# Reshaping the interface of a minibinder against MraZ

The target is the transcriptional regulator MraZ from Cereibacter sphaeroides, and the starting design is a helical minibinder of 81 residues.

Target sequence: MAEAFRGEYNQKVDAKARVSIPAPFRRVIEAGDPKFSGGRSSFVLVYGGDRSYVECYTISEMERIEERIRSLPMGTPKRRYLERNMITLALNMELDEDGRIVLPPKGREKLGISPDELKGGTEATFAGTLNKFQIWKADIYAAELAAEEEVLLPPGADMLSLLEETGL

Starting design: SLMKKYPAERLVKIGSILVRMAREQAARGGKPSEVASQLRSAESFLKEAERKLEESGEEDEELRDLIRRAFDLIREVRALL

Predicted complex (target, then binder):
Amino acid sequence: MAEAFRGEYNQKVDAKARVSIPAPFRRVIEAGDPKFSGGRSSFVLVYGGDRSYVECYTISEMERIEERIRSLPMGTPKRRYLERNMITLALNMELDEDGRIVLPPKGREKLGISPDELKGGTEATFAGTLNKFQIWKADIYAAELAAEEEVLLPPGADMLSLLEETGL
Amino acid sequence: SLMKKYPAERLVKIGSILVRMAREQAARGGKPSEVASQLRSAESFLKEAERKLEESGEEDEELRDLIRRAFDLIREVRALL
Repeated sequence: MAEAFRGEYNQKVDAKARVSIPAPFRRVIEAGDPKFSGGRSSFVLVYGGDRSYVECYTISEMERIEERIRSLPMGTPKRRYLERNMITLALNMELDEDGRIVLPPKGREKLGISPDELKGGTEATFAGTLNKFQIWKADIYAAELAAEEEVLLPPGADMLSLLEETGL
Repeated sequence: SLMKKYPAERLVKIGSILVRMAREQAARGGKPSEVASQLRSAESFLKEAERKLEESGEEDEELRDLIRRAFDLIREVRALL
């Protein structure tokens, strides 16, 4: 069973803003869609937050997040922020029979994809982060990775040491 | 869309990397539309860096010079298209 979004994939975005969801991610989306019965699967695309990418959640994961938001006190700044950025600024997405979506206008705006870029064609990067995945404009993703200079471990150190008590 | 909480320095770094990527792609005979897209992305990051410097009132001449040079390079690469 594929229960986590893992890996990164570059996918072409055509002039009509259509993009294929990577096959490994489609399986996770299907597993996380309670109403999936062999037809079209659905997920939630969140374009809120102060970032250059959209975050995408399975239906089941979004329902879990919504339940947690509902448990917050009504009218508090924390709850309002989450409602706006996770619920209001979100869209239900449905994959077509070929496993593609149309990137919605609000999603394209968040990624920085202009209408002119669509006409010439562009690429999106799908990046899995366990319970969710991100969609980025591919060149922005590459530039952000190249700009990253934070060092958490010495060269050659075991990355899994970060899961230990002393390595966070 | 570029409402990230990055400091101006990081925005300039990302923008500068995008300009260099665009120049490299142009030098390889890459599609003009792809080069133009990278240049527009770079410009967006650099403009946001300018806005942050203006809002903060910080006197960072080195960073302002890097922004100016990056915009100059954008214009040069754009002229090749």

The design meets MraZ mainly through two helices. On helix 1, the binder's I14, I17, L18 and M21 lie along a largely helical stretch of the target from D139 to A147, and its K13 forms a salt bridge with the target's E149. On helix 2, S37 and S41 hydrogen-bond to the target's E117 and K137, while Q38 and F45 rest against its D139 and I140. From the binder's N-terminal loop, K5 reaches the target's D50 and Y6 its E144.

All structures and changes in binding described here come from computation, not experiment. Each design is compared with the parent, the best design up to that point. Substitutions are always in the binder.

## M21L

M21L is predicted to bind far more weakly. In the parent, M21 on helix 1 lies against the target's D139, whereas the leucine design cannot be placed on the target with confidence. Leucine is also hydrophobic, but it is shorter and branched, so this spot may need methionine's reach and flexibility.

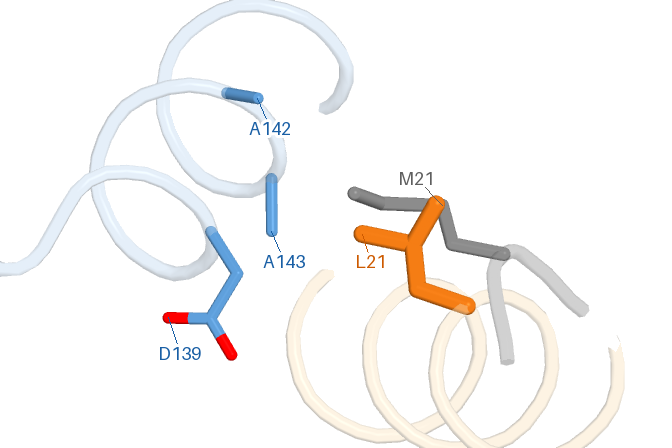
M21L beside the target's D139, A142 and A143, with the old side chain in gray, the new one in orange and target residues in blue. Dashes in these pictures mark polar contacts in a single prediction; the discussion ignores those that don't recur across predictions.

## K5E

K5E leaves predicted binding about the same. The loop residue K5 touches the target's D50. Glutamate brings a like charge close to that aspartate, but the model also shows a backbone hydrogen bond to it. The two effects may offset each other, or this loop position may simply matter little.

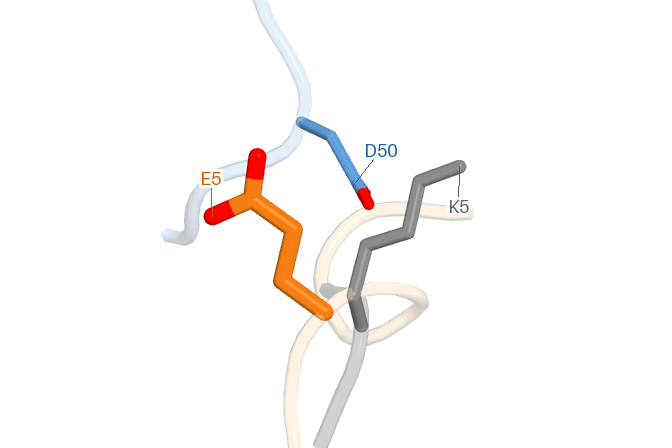
K5E with the target's D50.

## R10K+Q38Y

Together, R10K+Q38Y are predicted to be harmful. R10 on helix 1 grazes the target's E144 and A147, while lysine makes no lasting contact. On helix 2, tyrosine lies against the target's D139 as Q38 does. The binder's S41 gains a hydrogen bond to D139, but its K13 loses the salt bridge to the target's E149. Neither substitution can be blamed separately.

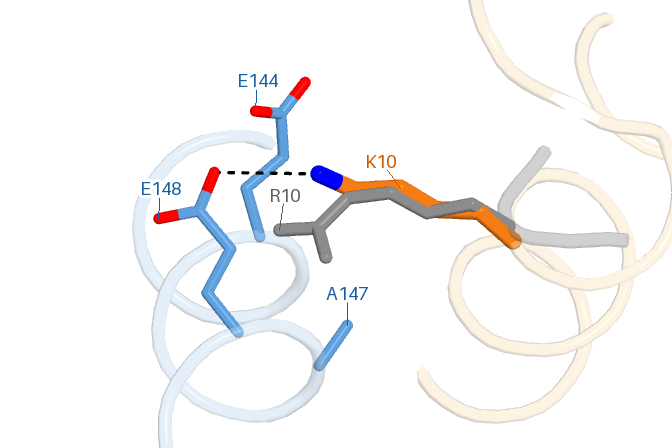
R10K with the target's E144, A147 and E148.

## S41N

With S41N, predicted binding is much weaker. S41 on helix 2 hydrogen-bonds to K137 in a target strand, and the asparagine design has no reliable binding mode. Asparagine can form hydrogen bonds too, so the likely trouble is fitting its larger amide into a space suited to a hydroxyl.

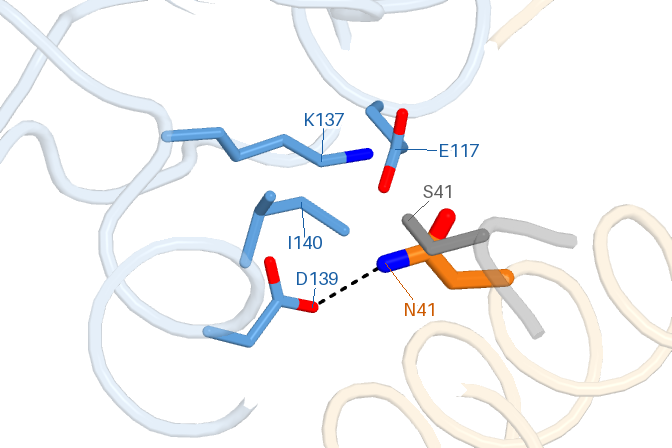
S41N with the target's E117, K137, D139 and I140.

## I14S

I14S is predicted to be very harmful. I14 on helix 1 sits against the target's E144, and with serine the complex becomes too uncertain to interpret. Even a charged residue like glutamate offers a nonpolar stem, which a small polar serine probably cannot cover.

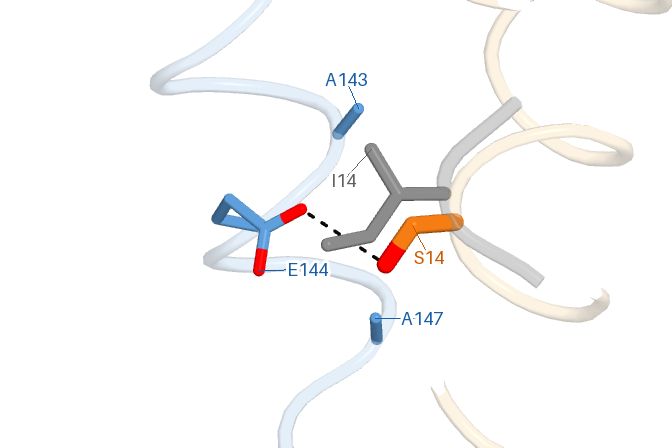
I14S with the target's A143, E144 and A147.

## F45T

The F45T design is predicted to bind more weakly. F45 on helix 2 rests on the target's I140, which threonine only brushes. Contacts shift elsewhere too: the binder's L2, I14 and R20 pick up the target's G112, A143 and E150, respectively, while K13 loses E149 and M21 loses D139. Threonine may be too short and polar for this hydrophobic spot, and its branching near the backbone suits helices poorly.

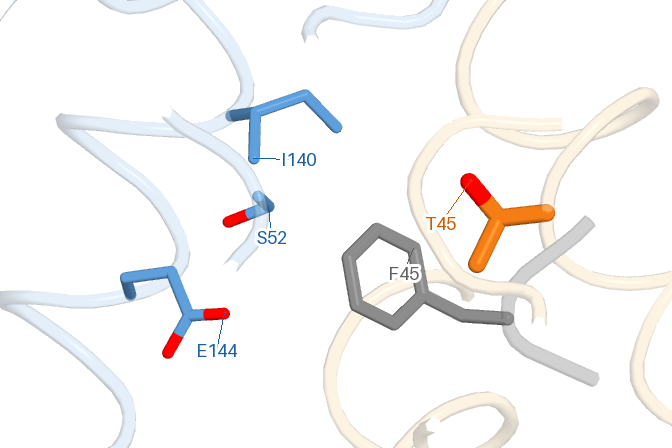
F45T with the target's S52, I140 and E144.

## L18I

L18I is predicted to weaken binding sharply. L18 on helix 1 fits against the target's D139 and A143, but its isomer yields no dependable model of the complex. Size and hydrophobicity are essentially unchanged, which points to shape: isoleucine branches one carbon closer to the backbone.

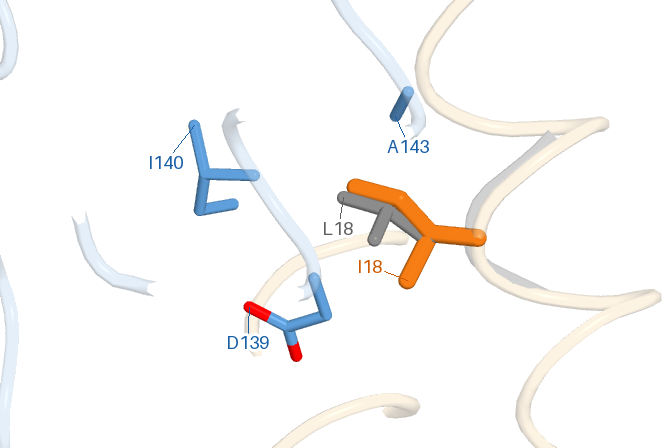
L18I with the target's D139, I140 and A143.

## Y6Q+S44R

The pair Y6Q+S44R is predicted to bind more tightly, and this design becomes the parent. Y6 lies against the target's E144 and hydrogen-bonds to it, whereas glutamine only skims it. On helix 2, S44 has no regular partner, but arginine reaches lightly to the target's S52, E109, K110, L111, G112 and I140. The binder's S41 also settles against I140.

Arginine's reach into a new patch is a plausible source of the gain, although neither substitution is tested alone.

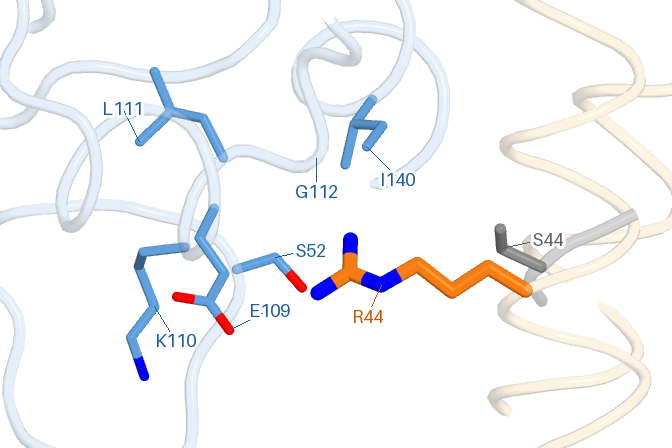
S44R with the target's S52, E109, K110, L111, G112 and I140.

## Q38M

Q38M is predicted to be helpful and is carried forward. Like glutamine, methionine lies against the target's D139, and the binder's nearby S41 gains a hydrogen bond to that aspartate. A flexible nonpolar side chain may fit more snugly here while leaving the carboxylate available to serine. The same hydrogen bond appears with R10K+Q38Y, however, so it does not guarantee a gain.

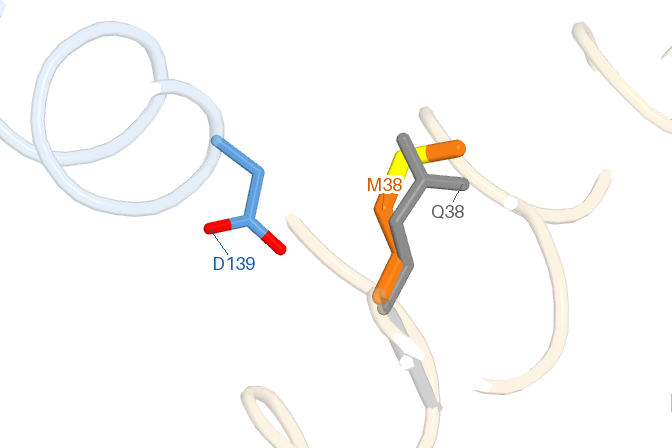
Q38M with the target's D139.

## L18M+M21P

Predicted binding falls steeply with L18M+M21P. In the parent, L18 and M21 both contact the target's D139 and A143; the new design has no trustworthy placement. Proline lacks the backbone NH that a helix needs and could distort helix 1. That makes it the likelier cause, but the effect of L18M alone is unknown.

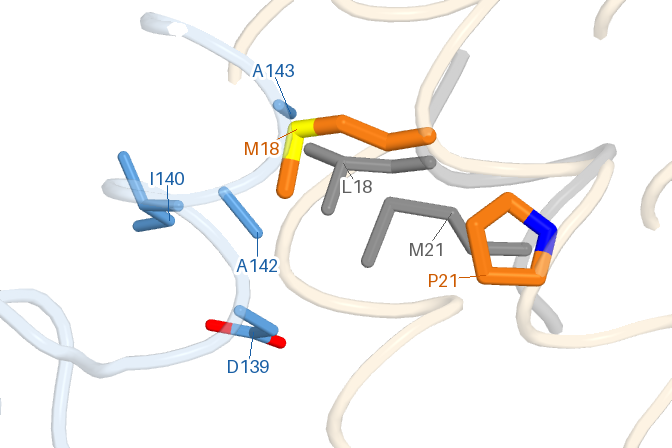
L18M+M21P, laid onto the parent's pose, with the target's D139, I140, A142 and A143.

## R10A

R10A is predicted to bind more weakly. In the current parent, R10 forms a salt bridge with the target's E144. Alanine makes no consistent contact, and the binder adopts a different pose. This suggests that the long, positive side chain helps hold helix 1 in position against this acidic region.

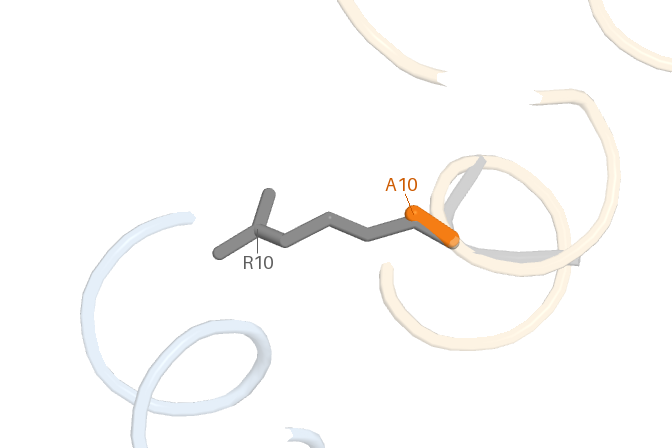
R10A, with the old binder laid onto the new pose and no target residue close enough to draw.

## E59D

E59D is predicted to be harmless, though it brings no gain and is not kept. Neither residue has a stable contact with the target from this binder loop. Shortening a side chain away from the interface while keeping its charge would be expected to change little.

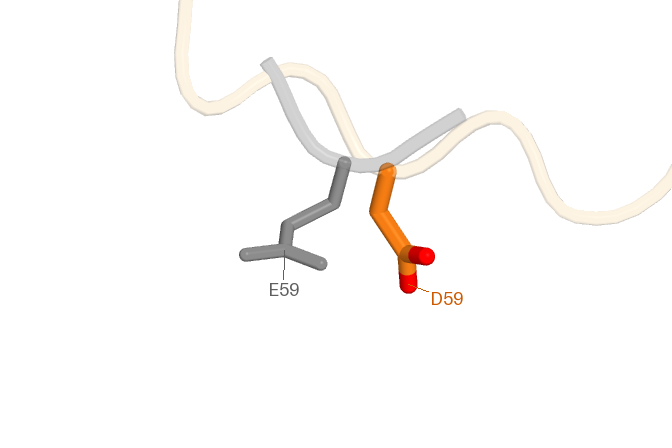
E59D, with no target residue close enough to draw.

## I14L

The prediction for I14L is weaker binding. I14 contacts the target's E144, and leucine touches both E144 and A143, so the contacts do not explain the decline. Leucine is tolerated better than serine was in the earlier parent, suggesting that nonpolar bulk matters here and that isoleucine's shape fits best of the three.

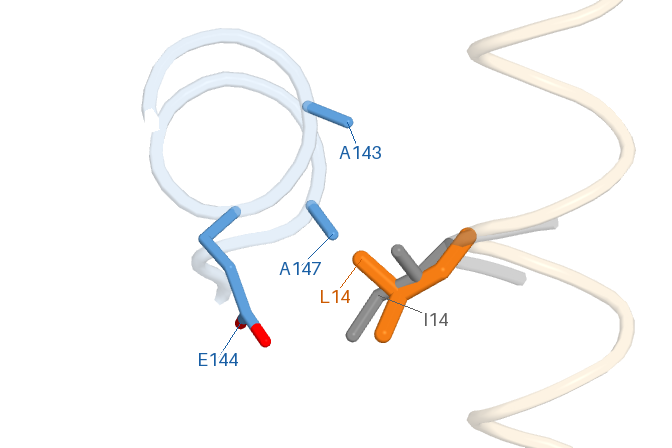
I14L with the target's A143, E144 and A147.

## F45M

F45M is predicted to bind more tightly, making it the new parent. Where phenylalanine rests on the target's I140, methionine only lightly touches I140 and S52. Around it, the binder's L18 gains contact with I140, I14 with A143, and R44 hydrogen-bonds to the backbone of the target's E109, while M21 loses D139.

The changes at I14 and M21 also accompany F45T, so those at L18 and R44 are more telling. Methionine may let its neighbors settle closer while keeping the length and nonpolar character that threonine lacks.

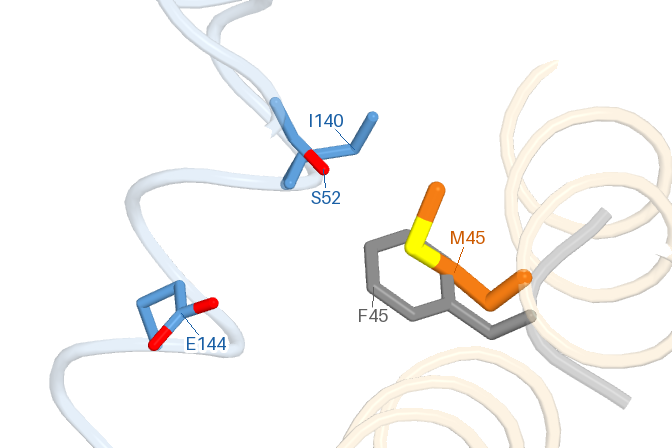
F45M with the target's S52, I140 and E144.

## R40N

For R40N, predicted binding is essentially unchanged, and the parent stays. R40 on helix 2 lies against the target's E117 and forms a salt bridge with it. Asparagine substitutes a hydrogen bond, while the binder's R44 loses its hydrogen bond to the backbone of the target's K110. A neutral polar partner apparently serves E117 about as well as a charged one.

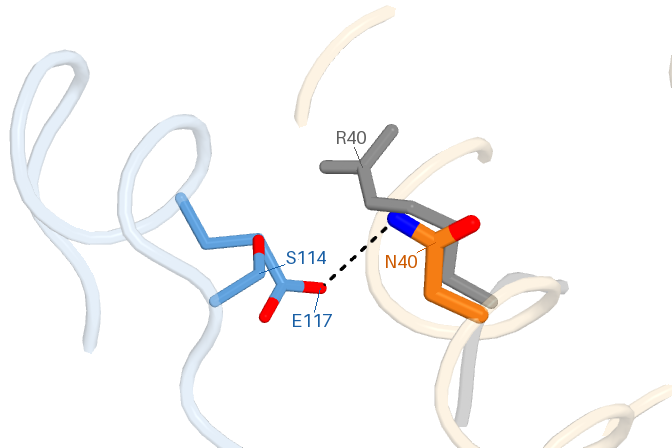
R40N with the target's S114 and E117.

## K52G

K52G is predicted to bind much more weakly. K52 on helix 2 forms a salt bridge with the target's D50, which glycine cannot make. R44 again loses its bond to the target's K110, but that loss is tolerated with R40N. The likelier causes are the missing charge pair and glycine's tendency to destabilize helices, which this design cannot separate.

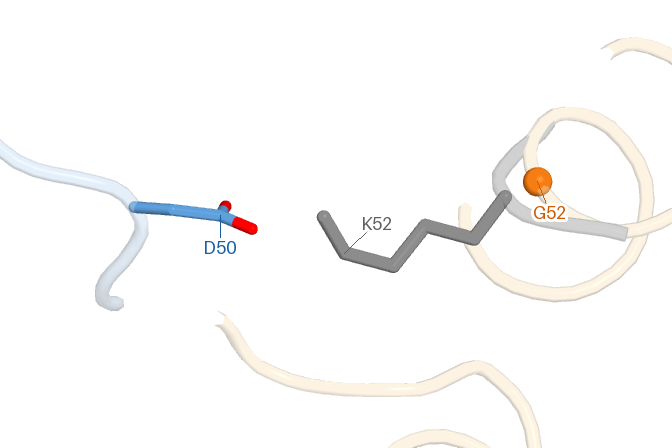
K52G with the target's D50.

## The best design and what MraZ asks of a binder

The best design carries Y6Q+Q38M+S44R+F45M. It is predicted to bind far more tightly than the starting design, and its interface is modelled with confidence.

Final design: SLMKKQPAERLVKIGSILVRMAREQAARGGKPSEVASMLRSAERMLKEAERKLEESGEEDEELRDLIRRAFDLIREVRALL

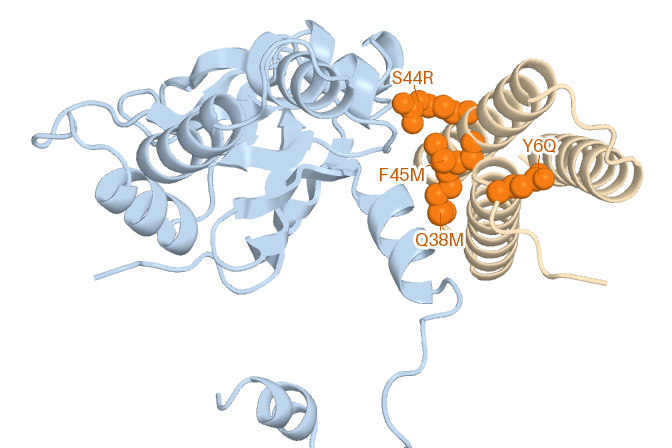
The whole final complex, with the target in pale blue, the binder in pale orange and side chains that differ from the start as orange spheres.

The predictions favor a precisely shaped nonpolar face on helix 1, where the binder's I14, I17, L18 and M21 cover the target between D139 and A147. Isoleucine at 14, leucine at 18 and methionine at 21 are each preferred even to a close hydrophobic relative. I17 is never varied.

On helix 2, they favor flexible methionines at 38 and 45, beside the target's D139 and I140, and a small serine at 41 that hydrogen-bonds to K137 and D139. R44 reaches the target's backbone at E109 and K110, although its benefit is seen only together with Y6Q.

Around this core, the models favor positive side chains facing the target's acids, with R10 at E144 and K52 at D50. The target's E117 pairs with the binder's S37 and accepts either arginine or asparagine at 40, and binder loop positions 5 and 59 tolerate the substitutions tried. The predictions argue against small polar residues at 14 or 45, a larger side chain at 41, removing the positive side chains at 10 or 52, and probably proline or glycine within the contacting helices.